Client: The target is 2-oxo-4-hydroxy-4-carboxy-5-ureidoimidazoline decarboxylase, from bacteria.
Target sequence: MKLQQFNQASAAEARTLIAHCVALEDWITALVAQRPYHTVERLLQRSDALARQWEGAVLSQALSAHPRIGERGQGRGKEVQLSAGEQSGVNADDDRLKQALHVGNIAYERRFGRVFLIRAKGRSGEEILAELHRRLDNDAQQEQQEALAQLREITLLRLKETFR
Starting binder sequence: MKIEDLTEEELKELIKKKAPEIKNHPILIEIFPFDDGSIYIVVYYYDNNGRPKFHDILRFEDLQ

Backbone model:
Amino acid sequence: MKLQQFNQASAAEARTLIAHCVALEDWITALVAQRPYHTVERLLQRSDALARQWEGAVLSQALSAHPRIGERGQGRGKEVQLSAGEQSGVNADDDRLKQALHVGNIAYERRFGRVFLIRAKGRSGEEILAELHRRLDNDAQQEQQEALAQLREITLLRLKETFR
Amino acid sequence: MKIEDLTEEELKELIKKKAPEIKNHPILIEIFPFDDGSIYIVVYYYDNNGRPKFHDILRFEDLQ
């Protein structure tokens, strides 16, 4: 999508163009309200600045559409399609890896009360499993900060791909 | 050996043999069987304050 299209769209249309990046109304509204952006880099910088203000309360809100790693999402639209592409490093035919991720996801959700978040693009399935095991041992505050950092990375990646 | 031939305490003792760092702690386990016969075990141990801490996710086949 061209940046000029985003800058010139109605507020309602502009919201629909970026809503798939993260399900956070305050972020969407603020990013649309601060148009126009001179460059894609300025847009990305403003997005990152907004995302660095996120606190733990946003995690439950943002995770409503995010599928478990190694599993397909149940929702519809662009978020489901992007999540599938973001997991391209996970071998769907490796039953051992899928089983370990399934068990790890359940353990993570029981321990922290939310789905496991990781920027999967650029990581192998084994790297993702290793991070899941490491983060299962985090205390709640440390894990909240790591989950927020991953949400910022995922959001930035989706926004970059939207305006590539 | 099949997992159903073991009591929970026998299974915990097998796990502790493979994990000397937690052998002196009470442990909690959760068992996840799959259709292909694989069995995964999530292992926690209780620290000195009585709080469960994650130890590992094991395959039962690897304890044998």
Every structure and every outcome here is computed by a prediction model; nothing is measured at the bench. The first candidate has two swaps on the binder's strand 2, Y40L and V42I. How does it do against the starting design, the current lead?

Consultant: It comes out far behind in the prediction. In the lead, binder Y40 lies against the target's Q99, A100 and V103 and hydrogen-bonds to Q99 and to the backbone of R96, while V42 sits against A107. With both swaps, the model settles on no placement it trusts, so new contacts can't be read. Leucine lacks tyrosine's ring and hydroxyl, which may matter here, but the pair can't be separated. The lead stays as it is.

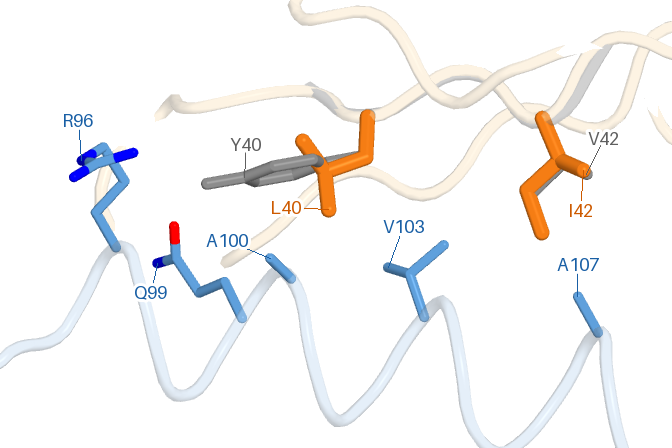
Binder swaps Y40L and V42I, laid onto the earlier design's pose, with old side chains in gray, new ones in orange and the target's R96, Q99, A100, V103 and A107 in blue. Each close-up shows one of several predicted models, with close polar atoms joined by dashes; only those that persist from model to model count as bonds in the text.

Client: Next is I57F, on strand 3. What does a ring do there?

Consultant: Computed binding goes down, though not drastically. I57 touches the target's V103 and H133. F57 touches more: A100, V103, G104, L129, H133 and L136, and neighbouring D56 gains a hydrogen bond to H133. Meanwhile Y40 loses its hydrogen bond to Q99, and F54 loses its packing on H133. The likely reason is size: the bulkier ring seems to cost its neighbours more than it earns. I57 stays.

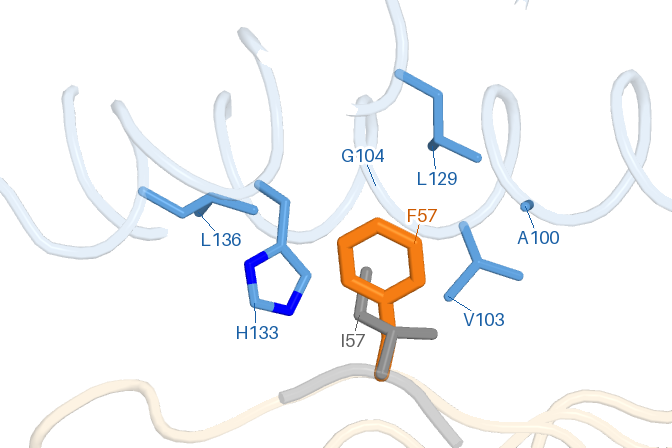
Binder swap I57F, with the target's A100, V103, G104, L129, H133 and L136.

Client: What about F34Y on strand 1 together with I57L on strand 3?

Consultant: This candidate falls far behind in the prediction. Y34 keeps F34's packing on the target's Q99, H102 and V103 and adds a hydrogen bond to H102. L57 still touches V103 but no longer H133. That lost contact may contribute, though it looks small beside so large a drop, and the two swaps aren't tested apart. Neither is kept.

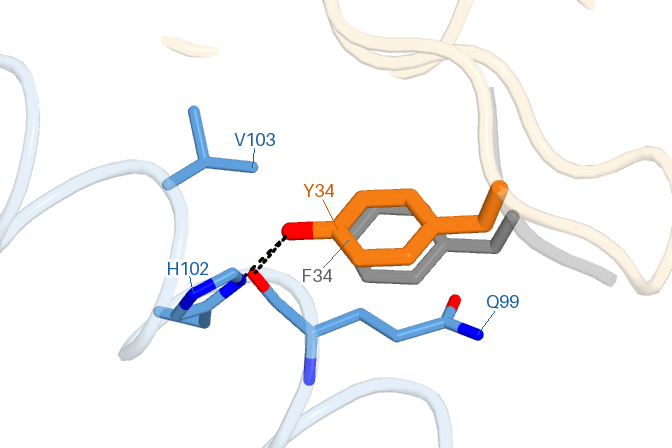
Binder swap F34Y, with the target's Q99, H102 and V103.

Client: Now K53R, on strand 3. Both side chains are positively charged. Does it matter which one is there?

Consultant: It does: the candidate comes out ahead in the prediction. K53 makes only marginal contact with the target's D137, whereas R53 forms a salt bridge with it. Next door, F54 now packs on D137 and makes a backbone hydrogen bond to it. The larger arginine probably engages the acid better than lysine does. R53 is carried forward in the current lead.

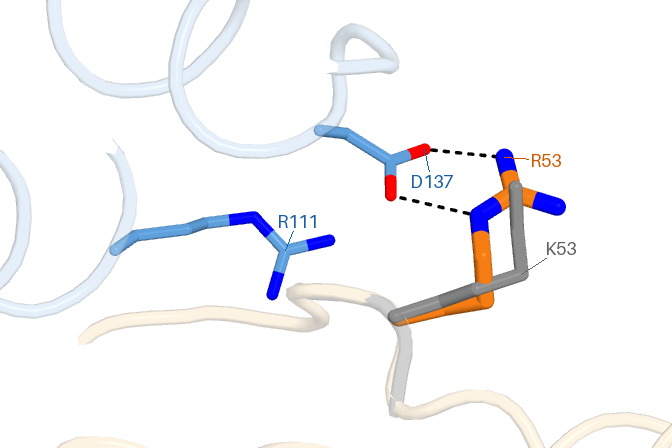
Binder swap K53R, with the earlier binder laid onto the new pose and the target's R111 and D137.

Client: On that lead, Y40F removes just the hydroxyl from strand 2. What follows?

Consultant: Almost nothing: the two designs are about level in the prediction. F40 gives up the hydrogen bonds to the target's Q99 and the backbone of R96, but keeps the packing on Q99, A100 and V103. The ring appears to carry most of this residue's value. Without a gain, the lead keeps Y40.

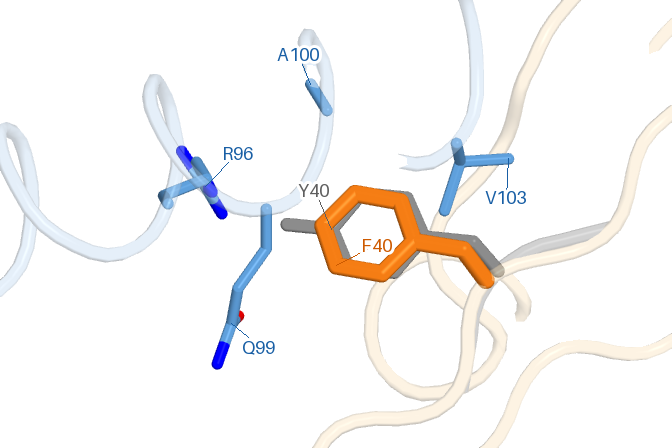
Binder swap Y40F, with the target's R96, Q99, A100 and V103.

Client: And F32M on strand 1 with Y40A on strand 2?

Consultant: Computed binding goes down sharply. In the lead, F32 packs on the target's V103 and I106, and Y40 makes the contacts already described. With both changed, the model offers no reliable placement. Two aromatic rings are lost at once, a plausible cause, but the candidate can't say which loss weighs more. The lead is unchanged.

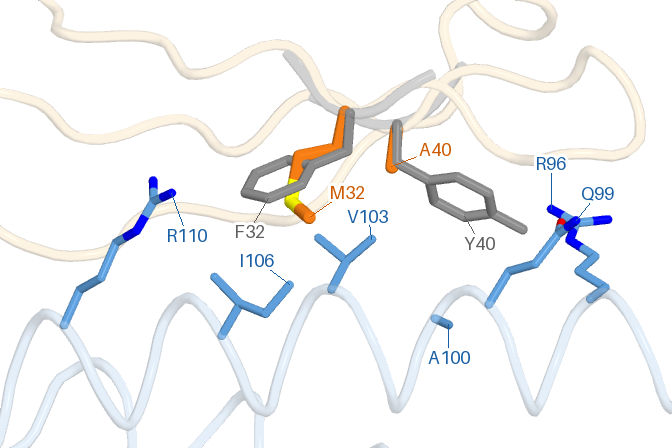
Binder swaps F32M and Y40A, laid onto the earlier design's pose, with the target's R96, Q99, A100, V103, I106 and R110.

Client: Another pair across the same two strands: F34M and Y40Q. Can a flexible side chain and a polar one stand in for the rings?

Consultant: Not according to the model, which puts this candidate far behind. F34 packs on the target's Q99, H102 and V103, and Y40 on Q99, A100 and V103; after the swaps, neither position has a trustworthy pose. Glutamine can still hydrogen-bond but has no ring, which fits the idea that position 40 needs an aromatic. The F34M swap clouds that reading, and both are dropped.

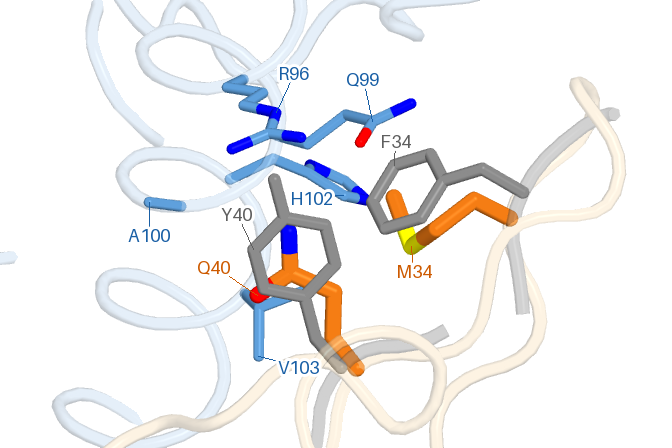
Binder swaps Y40Q and F34M, with the target's R96, Q99, A100, H102 and V103.

Client: Then F34N alone, a small polar side chain on strand 1?

Consultant: It comes out behind in the prediction. N34 still lies near the target's Q99, H102 and V103, but its contact with them is slight. F32 picks up packing on R110, which doesn't make up the difference. Asparagine is smaller and more polar than phenylalanine, so it probably fills this patch poorly. F34 remains.

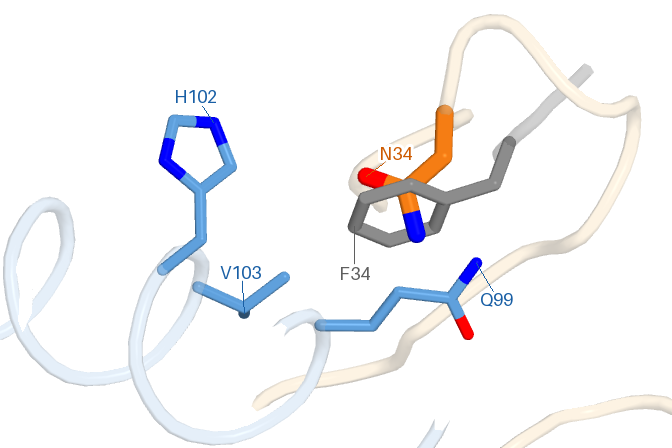
Binder swap F34N, with the target's Q99, H102 and V103.

Client: Two swaps on strand 3: D56L and R59Y. R59 sits near the target's R96, so what does removing its charge do?

Consultant: Computed binding drops a long way. R59 packs on R96 despite the like charges, and D56 has only slight contact with the target's H133. Once both are replaced, the model has no confidence in where either side chain goes. The contacts don't explain the size of the fall, nor which swap causes it. The lead keeps D56 and R59.

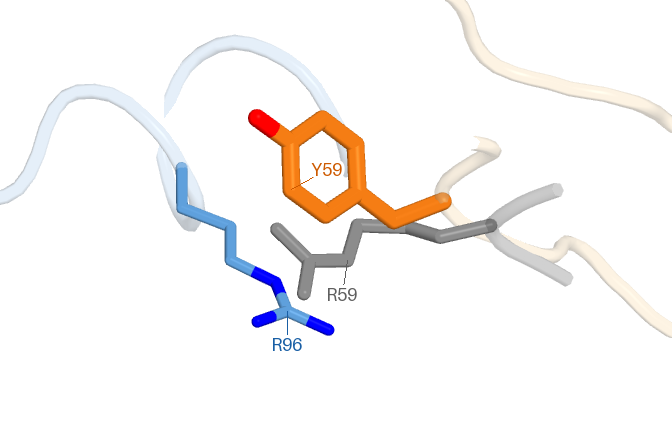
Binder swap R59Y, with the target's R96.

Client: R53H and I57L, both on strand 3?

Consultant: Behind again in the prediction, by a clear but not extreme margin. H53 holds no steady contact with the target, so the salt bridge to D137 is gone. L57 still packs on V103 and H133, as I57 does. The lost charge pairing is the likelier reason, although I57L isn't tested alone. R53 and I57 stay.

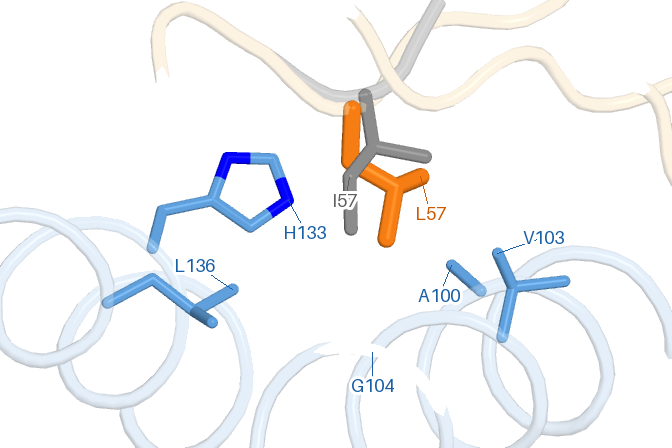
Binder swap I57L, with the target's A100, V103, G104, H133 and L136.

Client: F54E puts an acid on strand 3. How does that fare?

Consultant: It lands far behind in the prediction. F54 packs on the target's H133, L136 and D137, and its backbone hydrogen-bonds to D137. For E54 the model finds no dependable pose. Glutamate loses the ring and brings a negative charge towards an acid, D137, which is probably unfavourable. F54 stays.

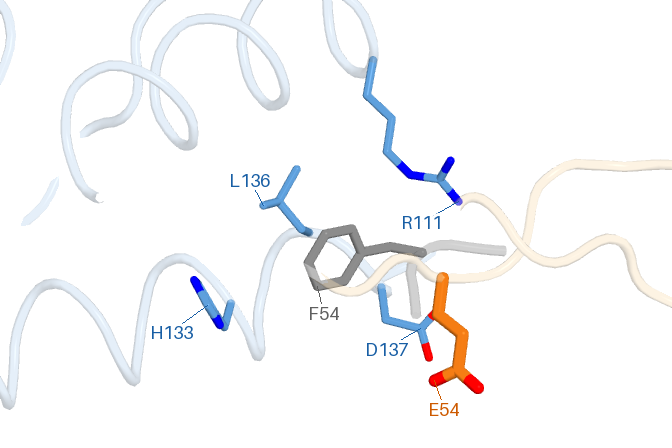
Binder swap F54E, laid onto the earlier design's pose, with the target's R111, H133, L136 and D137.

Client: Y40F returns, this time with P52Y on strand 3. What does the pair do?

Consultant: Computed binding goes up. F40 again keeps the packing on the target's Q99, A100 and V103 without the hydrogen bonds. Y52 keeps the backbone hydrogen bond to R111 that P52 makes, and shows no new contact. Since Y40F alone is neutral on this same lead, the gain points to P52Y, alone or in combination; the contacts don't show why. Both swaps join the current lead.

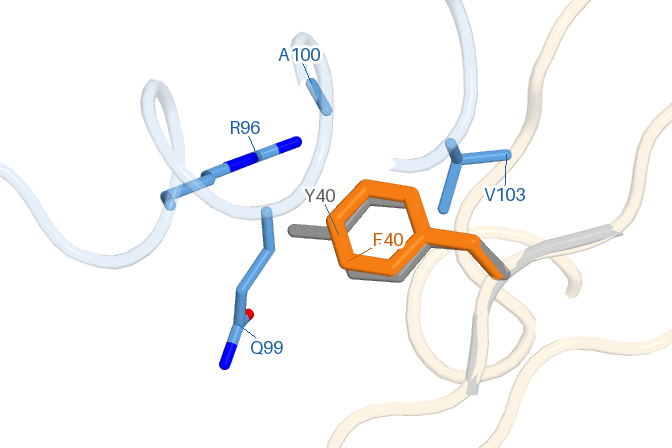
Binder swap Y40F, with the target's R96, Q99, A100 and V103.

Client: R59W, by itself this time?

Consultant: The prediction places it far behind. W59 still packs on the target's R96, and the clash of like charges is gone, so the contacts alone would not suggest such a loss. The cause stays open, but position 59 is clearly sensitive in the model. R59 is retained.

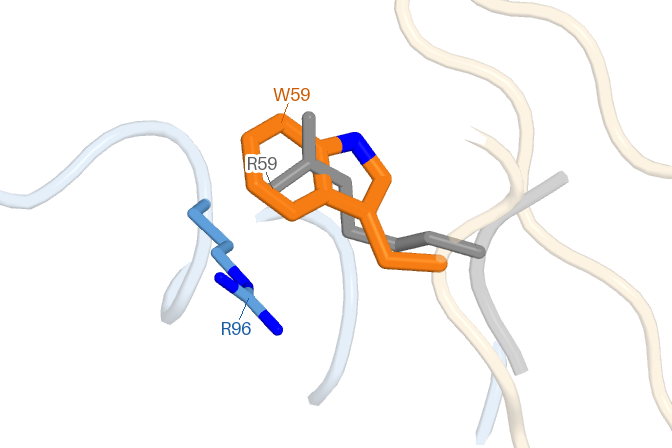
Binder swap R59W, with the target's R96.

Client: F54G and D56E, on strand 3?

Consultant: Far behind in the prediction. G54 makes only slight contact with the target's D137, and E56 loses D56's hydrogen bond to H133. Nearby, Y52 packs on R111 and hydrogen-bonds to D137, and E30 packs on R110, but Y52's backbone bond to R111 and R53's salt bridge to D137 disappear. Glycine has no side chain to fill F54's place, a likely part of the problem, though D56E may add to it. The lead is unaltered.

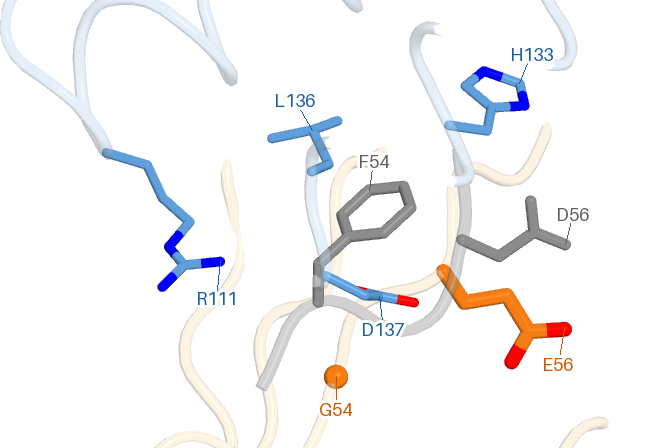
Binder swaps F54G and D56E, with the target's R111, H133, L136 and D137.

Client: F32N on strand 1 with I57S on strand 3?

Consultant: Computed binding falls heavily. N32 keeps V103 but loses the target's I106, and S57 has only faint contact with V103 and H133. F40 gains packing on R96, while V42 loses A107 and Y52 loses its backbone bond to R111. Two greasy side chains become small polar ones, which probably weakens the packing; their shares can't be divided. Neither swap is adopted.

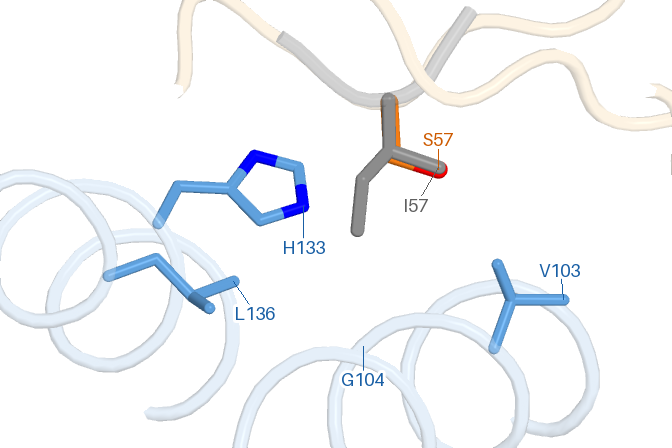
Binder swap I57S, with the target's V103, G104, H133 and L136.

Client: E30D on strand 1 with H55K on strand 3?

Consultant: This one comes out ahead in the prediction. D30 keeps E30's salt bridge with the target's R110, so the charge match survives the shorter side chain. Position 55 has no steady target contact before or after. The contacts therefore don't explain the gain, and it can't be assigned to either swap. Both enter the lead.

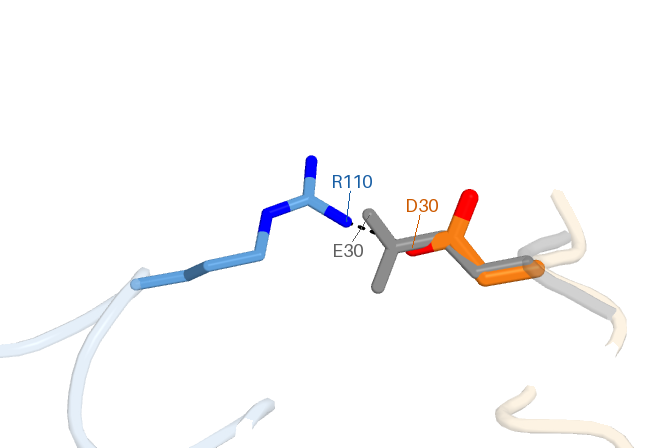
Binder swap E30D, with the target's R110.

Client: Which design is the overall best, and what does it carry?

Consultant: It is this one, carrying K53R, Y40F, P52Y, E30D and H55K, and it comes out far ahead of the starting design in the prediction.
Final binder sequence: MKIEDLTEEELKELIKKKAPEIKNHPILIDIFPFDDGSIFIVVYYYDNNGRYRFKDILRFEDLQ

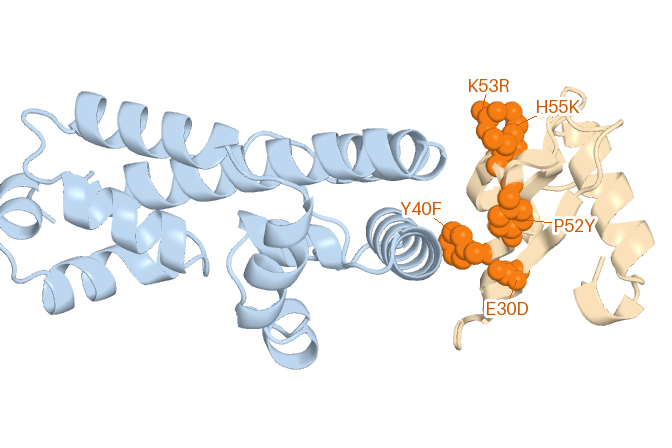
The whole final complex, with the target in pale blue, the binder in pale orange and the side chains that differ from the start as orange spheres.

Client: So what does this target want from a binder?

Consultant: The predictions favor a greasy, largely aromatic centre with charges matched around it. Position 40 wants a ring against the target's Q99, A100 and V103: phenylalanine serves as well as tyrosine, while leucine, alanine and glutamine all fall far behind, though always beside a second swap. F34 is best kept, since asparagine alone loses ground. F32 also looks worth keeping, but its replacements are only tried in pairs. At 54, phenylalanine suits H133, L136 and D137; avoid an acid there.

Position 57 favors isoleucine. Phenylalanine alone is worse, and leucine and serine appear only in losing pairs. At the edges, an arginine at 53 pairs with the target's D137, and an acid at 30 pairs with R110. R59 should stay, even though its contacts don't say why, and D56 is safest left alone, as both its replacements come in losing pairs. Tyrosine at 52 looks helpful for reasons the contacts don't reveal. The broad caution is against trading the central rings for small or polar side chains, and against judging a swap by its contact list alone.